# Designing a minibinder against a virion structural protein

How can a pair of helices grip a surface made largely of β-strands, where greasy side chains lie among polar and charged ones? Covering the greasy groups is generally rewarding, but each polar group buried along the way needs a partner to replace water. Our target, a virion structural protein from a marine metagenome, poses this problem.

The target sequence, possibly a single domain: MATYFKNAIVKNIGTLPVTIYTPPVGTNAIVLGLNLANLISSVVKVSVTLQDLTSASGFLIKDVMIAPNSSLRVLSAGEKLIVAAQSTLSVNSDITDSVDVVASYVELT

The starting binder, 78 residues long: SEEEEELEEELEALLAQMQANMEAQIAIFAERLEERKGEDDGGNAAVYEQTIQNIKEDYEEGKEFLKELFEEEAEEES

Backbone model:
């Protein structure tokens, strides 16, 4: 088993969903941290979506409010998110240019 | 065993990489925090401070998770 630690940093997430990470063929990922930071002076609502290889999708969170001057830890203590090969992890908000995303994950090949 | 030693070396390398990556991420947000402290409105400074704290917590929890994962892998091979 080979393991690699990586980050994904995506800035200025808005209303159009943005892919944070899609593990390549032969690679599964364990997401260790997913932080969403509200960059603006109003409340924003954020959503995190996982779409698997079969195109089935679901929200890890949907329309969750982040107060001004706050960040959201999407994964609670002890929670880990498995993202299988070719699955897609995406983020959007309800306000243009409002949210930064930092994801930390280990790839298992 | 030889395989157990390889797993321990891989874990140590991964933990060192995680520490270096955490420090790099924190440095990015620490720079942004410094830029905002010169303003009357410290709202974005609070966001960056909270983000740094969240990153530290996620990395510590991630390290513990990986230690357990590698420990289980070593037991299966022994």
């Amino acid at each position: 088993m080979a393991t690699y630690f990586k980050n994904a940093i995506v800035k200025n997430i808005g209303t159009l969903p943005v892919t944070i990470y899609t593990p390549p063929v032969g690679t599964n990922a364990i997401v260790l941290g997913l932080n969403l930071a509200n960059l603006i002076s109003s409340v924003v609502k954020v959503s995190v979506t996982l779409q698997d290889l079969t195109s089935a999708s679901g929200f890890l969170i949907k329309d969750v409010m982040i107060a001004p001057n706050s960040s959201l830890r999407v994964l609670s203590a002890g929670e880990k998110l498995i993202v299988a090969a070719q699955s897609t992890l995406s983020v959007n908000s309800d306000i243009t240019d409002s949210v930064d995303v930092v994801a930390s994950y280990v790839e298992l090949t | 065993s030889e395989e157990e030693e390889e797993l321990e070396e891989e874990l140590e390398a991964l933990l060192a990489q995680m520490q270096a990556n955490m420090e790099a991420q924190i440095a990015i947000f620490a720079e942004r925090l410094e830029e905002r402290k010169g303003e009357d409105d410290g709202g974005n400074a609070a966001v960056y401070e909270q983000t740094i704290q969240n990153i530290k917590e996620d990395y510590e929890e991630g390290k513990e998770f990986l230690k357990e994962l590698f420990e289980e892998e070593a037991e299966e091979e022994s």

All structures here are predicted, and every change in binding is a model's assessment of them, not a measurement. Each variant is made from the best design so far, called the parent.

1. What happens with F29->M/Q50->Y/E57->Q/G62->Q, spread over both binder helices? The variant scores below the start. Neither design can be placed reliably on the target, so contacts offer no explanation.

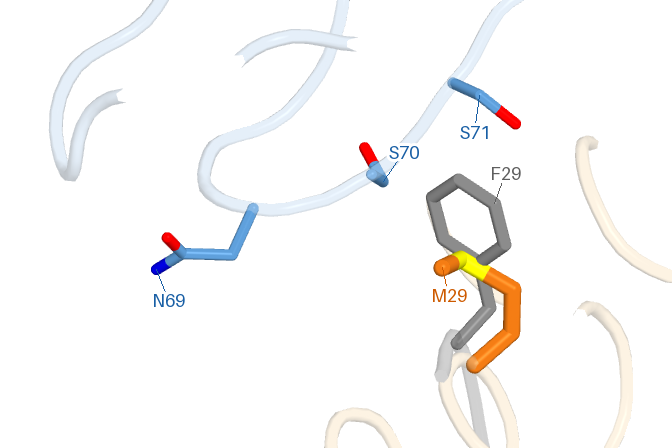
F29->M near target N69, S70 and S71, with the old binder laid onto the new pose; old side chains are gray, new ones orange and target residues blue. In every panel, a dashed line is a polar contact in that particular model; only those that persist from model to model count as bonds in the text.

2. What about N44->A/A46->R, early in helix 2? Predicted affinity rises sharply, and this becomes the parent. The binder now has a credible pose, although both new residues only graze target N69. Alanine suits a helix better than asparagine and may steady this segment, but we cannot separate the two mutations.

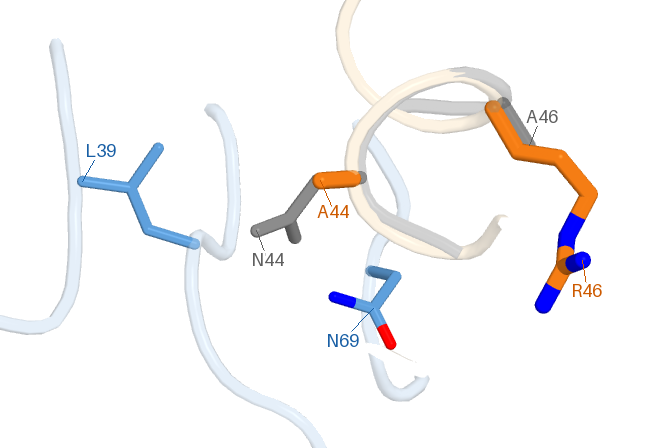
N44->A/A46->R beside target L39 and N69.

3. How does helix 2 take Y59->Q/L66->Q? The calculation strongly disfavors it. In the parent, Y59 lies against target F5 and S104 and hydrogen-bonds to target N7, while L66 meets target V106. With glutamines the pose becomes uncertain, plausibly because amides cover hydrophobic surface poorly.

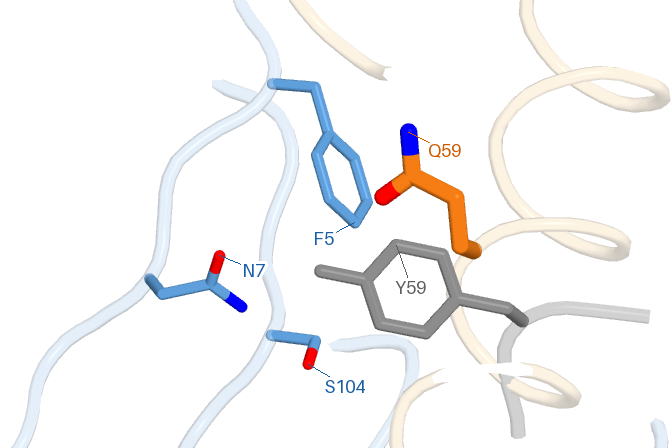
Y59->Q with target F5, N7 and S104.

4. Suppose we remove an acid from each helix, with E10->Q/D58->L? Predicted affinity falls steeply, and no dependable pose remains. Binder E10 had hydrogen-bonded to target T3, and binder D58 had rested on target G33 while forming a salt bridge with target R73. Leucine cannot pair with arginine, though either mutation could contribute.

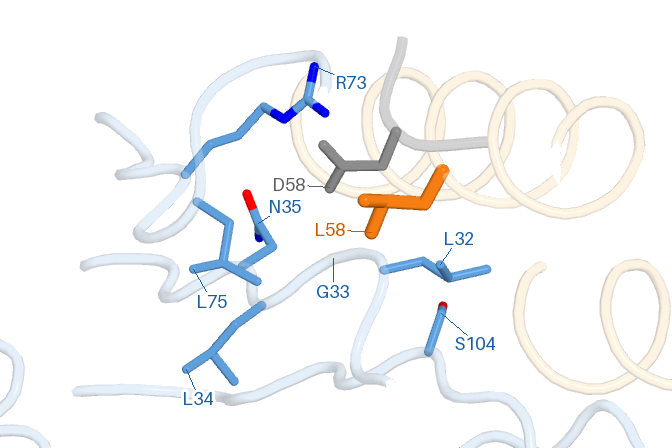
D58->L among target G33, N35 and R73.

5. What comes of shortening side chains through L14->V/V47->A/Y48->A/E61->D? The set is expected to hurt. Binder position 14 keeps target T3 but loses Y4 and F5, position 47 leaves target A37, S70 and S71, and position 48 gives up target L39. Binder D61 still pairs with target R73. Lost packing may outweigh the contacts gained elsewhere.

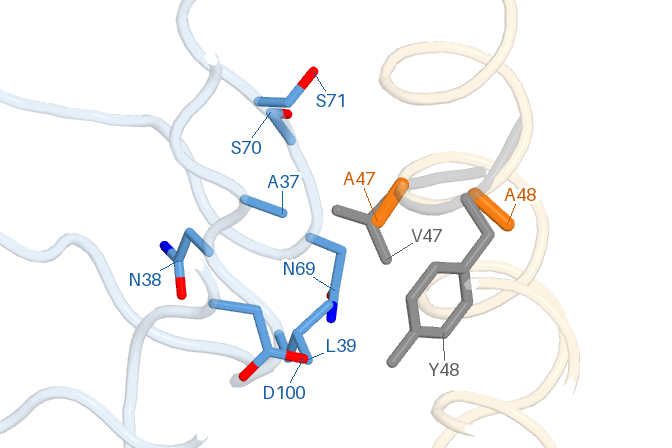
V47->A/Y48->A near target A37, L39 and N69.

6. And leucines in helix 2, G62->L/F65->L? This is computed to be very unfavorable. The parent's F65 sits against target I30, L32 and K80, with its G62 just brushing the last two. The variant has no reliable placement, perhaps from crowding at 62, loss of the ring at 65, or both.

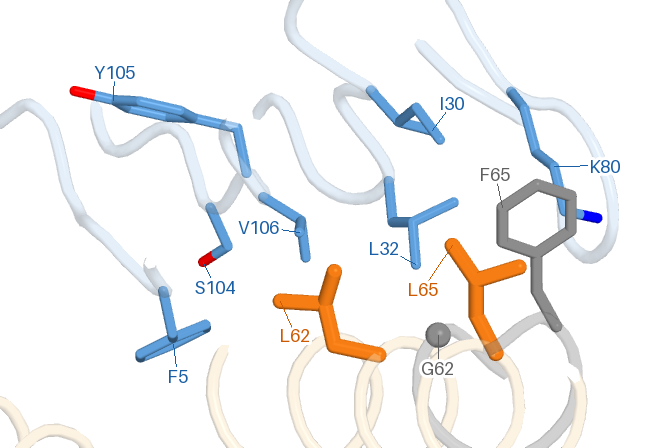
G62->L/F65->L facing target I30, L32 and K80.

7. What does E10->R/Q17->I do in helix 1? It scores far below the parent. Binder E10 and Q17 had hydrogen-bonded to the target backbone at T3 and F5, and now the pose is uncertain. Arginine reverses a charge and isoleucine's side chain cannot hydrogen-bond, so the helix probably loses its hold on that strand.

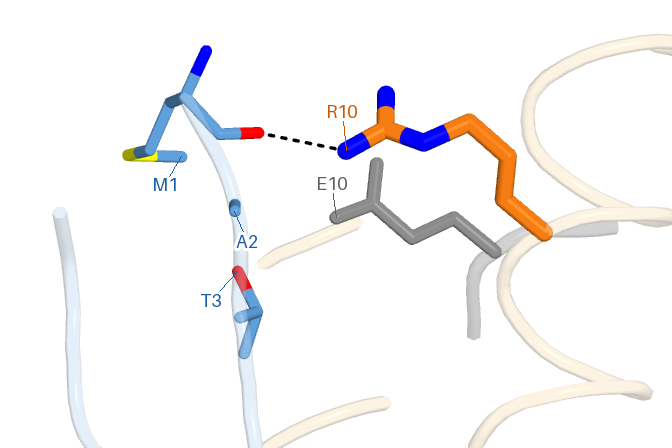
E10->R beside target M1, A2 and T3.

8. How does Y59->V fare alone? Predicted affinity falls. Valine scarcely reaches target F5 and loses the contacts with target N7 and S104, while binder R32 loses its salt bridge to target D100. Hydrophobic character seems insufficient here without tyrosine's reach or hydroxyl.

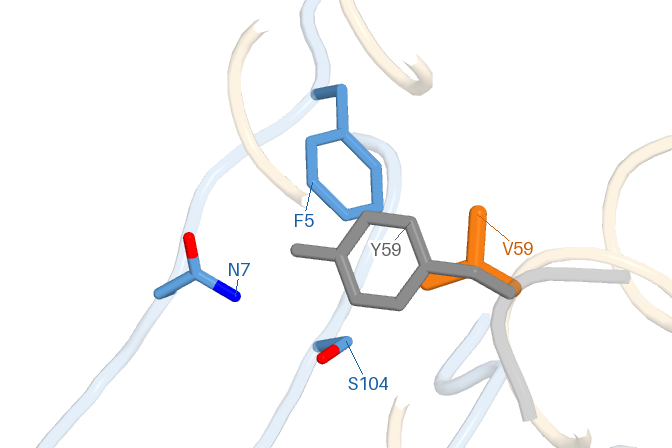
Y59->V with target F5, N7 and S104.

9. What of I28->M, in helix 1? The calculation disfavors it. Methionine settles against target I9, which isoleucine only skims, but binder R36 loses a hydrogen bond to the backbone of target L39, and binder F65 leaves target L32. A local gain can apparently cost more elsewhere.

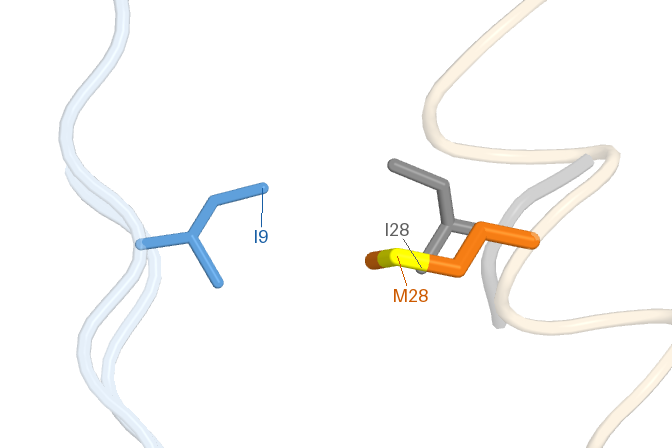
I28->M next to target I9.

10. Where does D58->H, midway along helix 2, leave us? It is expected to hurt badly, and the model finds no trustworthy pose. Histidine is bulkier than aspartate and lacks the negative charge that pairs with target R73. This result, consistent with variant 4, suggests that the space over target G33 suits a small acid.

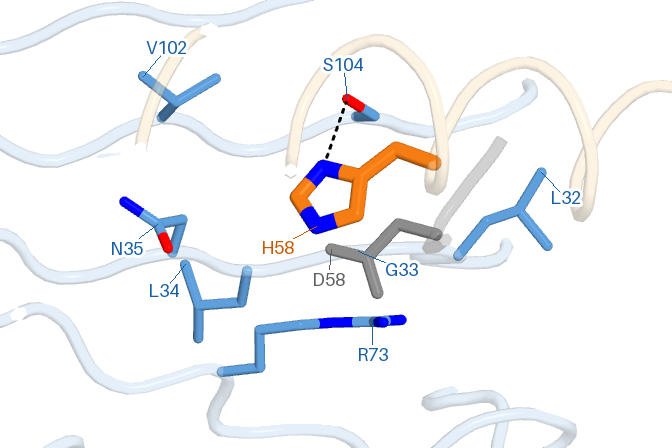
D58->H amid target G33, N35 and R73.

11. What if we take V47->A by itself? It is computed to be favorable and is carried forward. Alanine leaves target A37 and S71 but stays against target N69 and S70, forming a backbone-to-backbone hydrogen bond with N69. Binder D58 gains a hydrogen bond to target N35, although others disappear. The smaller side chain may let the helix seat better, a benefit we could not see within variant 5.

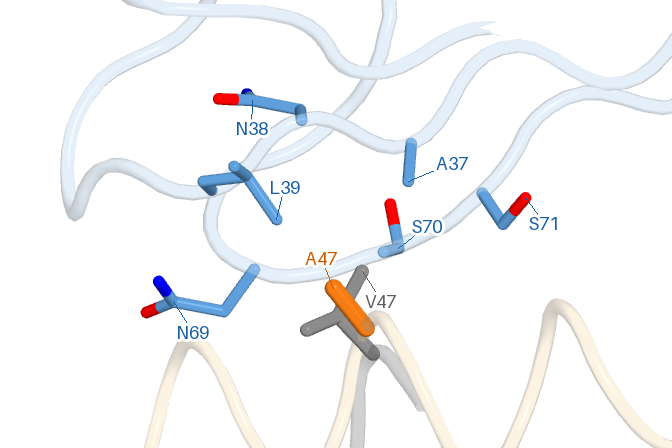
V47->A near target A37, N69, S70 and S71.

12. How about D41->Y/E57->N/G62->P, in the loop and helix 2? Predicted affinity drops a long way. Binder position 41 makes no lasting contact either way, while position 57 loses its salt bridge to target R73. Binder P62 does touch target L32, but proline lacks the backbone NH that a helix needs and may distort it.

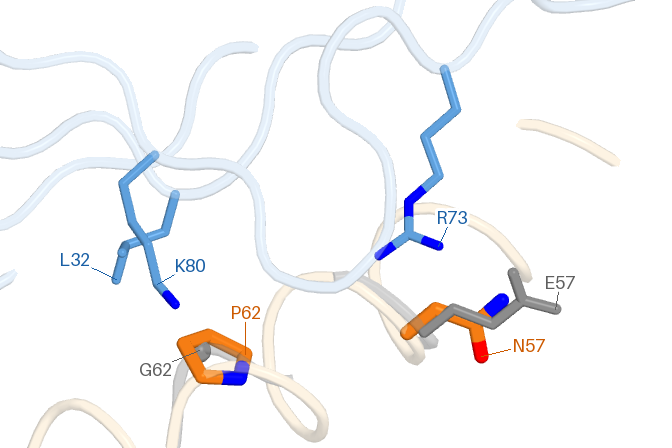
E57->N/G62->P with target L32, R73 and K80.

13. What follows from M18->A/E68->Q, one in each helix? The variant scores about level with the parent, which we keep. Alanine still meets target F5, and binder position 68 has no steady partner before or after. New packing by binder I28 and L66 may offset the hydrogen bonds lost between binder E10 and target T3.

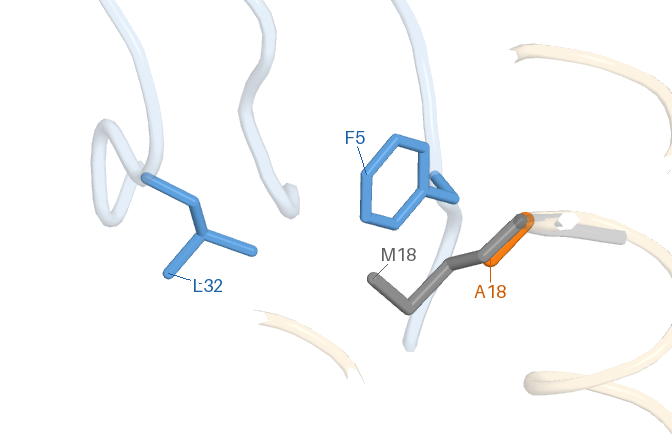
M18->A beside target F5 and L32.

14. And M18->I/G43->D? The pair is computed to be strongly unfavorable, leaving the pose unresolved. The parent's M18 lies on target F5, and its G43 grazes target N69. A β-branched isoleucine might fit poorly, or aspartate might disturb the start of helix 2; we cannot tell which.

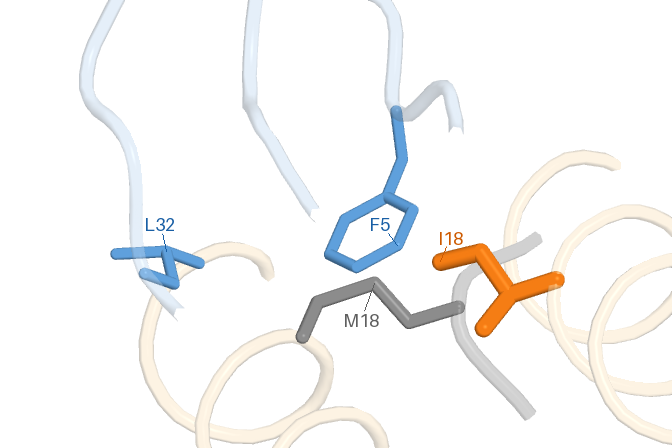
M18->I beside target F5 and L32.

15. What do you expect from M18->A/Q25->M/E57->M/G62->S? Predicted affinity rises, giving a new parent. Binder position 25 trades a hydrogen bond to target S104 for packing against target I9 and V102, natural partners for methionine. Binder M57 lies along target R73 in place of a salt bridge, S62 meets target L32, and A18 stays on target F5. Better hydrophobic cover may explain the gain, even though binder Y59 loses its packing, but the credit belongs to the set.

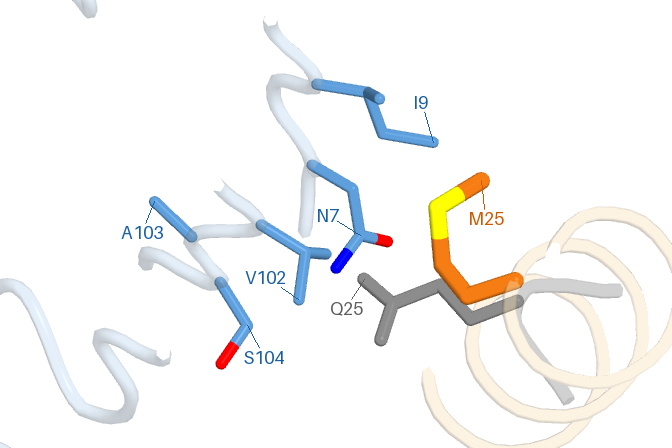
Q25->M among target N7, I9, V102 and S104.

16. How does L14->V/N21->S/K56->L compare? The calculation favors it, and all three mutations are kept. Binder V14 holds target T3, Y4 and F5, unlike in variant 5. Binder S21 gives up a hydrogen bond to the backbone of target F5 but keeps one to target N7, and position 56 still has no steady contact. The gain may be indirect, since binder L66 now reaches target F5 and binder E73 reaches target M1.

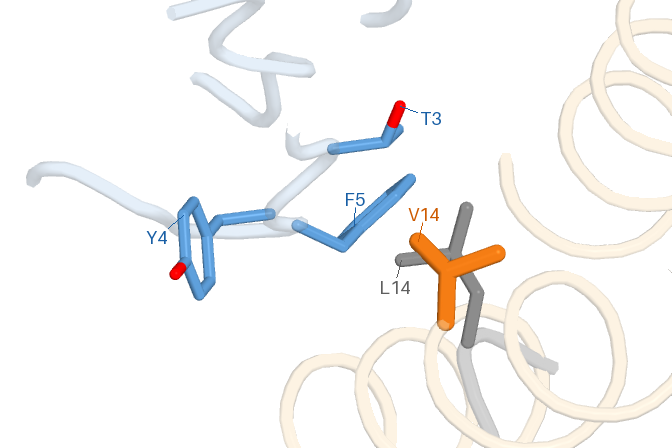
L14->V against target T3, Y4 and F5.

Variant 16 is the best design, with a confidently modelled interface and predicted affinity far above the start. It carries L14->V/M18->A/N21->S/Q25->M/N44->A/A46->R/V47->A/K56->L/E57->M/G62->S.

Its sequence: SEEEEELEEELEAVLAQAQASMEAMIAIFAERLEERKGEDDGGAARAYEQTIQNILMDYEESKEFLKELFEEEAEEES

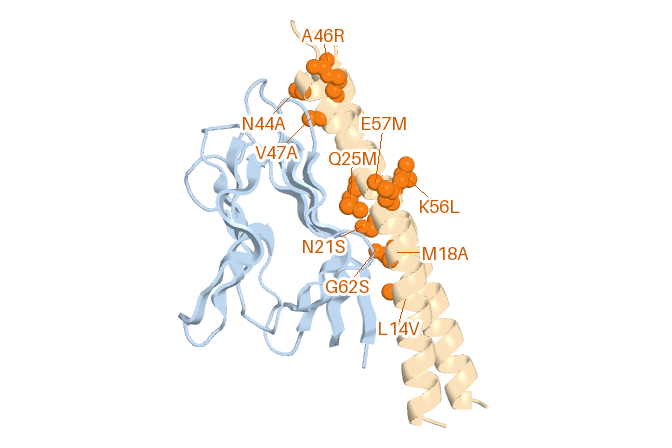
The final complex, with the target pale blue, the binder pale orange and side chains that differ from the start as orange spheres.

So what does this target want? Along binder helix 1, the predictions favor hydrogen-bonding side chains at 10 and 17 for the target backbone, compact residues at 14, 18 and 21 around target F5, and hydrophobic ones at 25, 28 and 29 over target I9 and V102. Binder R32 supplies a positive partner for target D100.

Along helix 2, they favor alanine at 44 and 47, near target L39 and N69, with tyrosine at 48 covering L39. Acids at binder 58 and 61 pair with target R73, the evidence being strongest for aspartate at 58. A small residue at 62 and large hydrophobic ones at 65 and 66 complete the interface over target F5, I30, L32 and V106. Tyrosine is preferred to valine at binder 59, although its contacts fade in the final model.

The predictions argue against replacing that aspartate, and against methionine at binder 28. Less directly, because these mutations came in groups, they discourage bulk or proline at 62, glutamines at 59 and 66, and giving up the hydrogen bonds made by 10 and 17.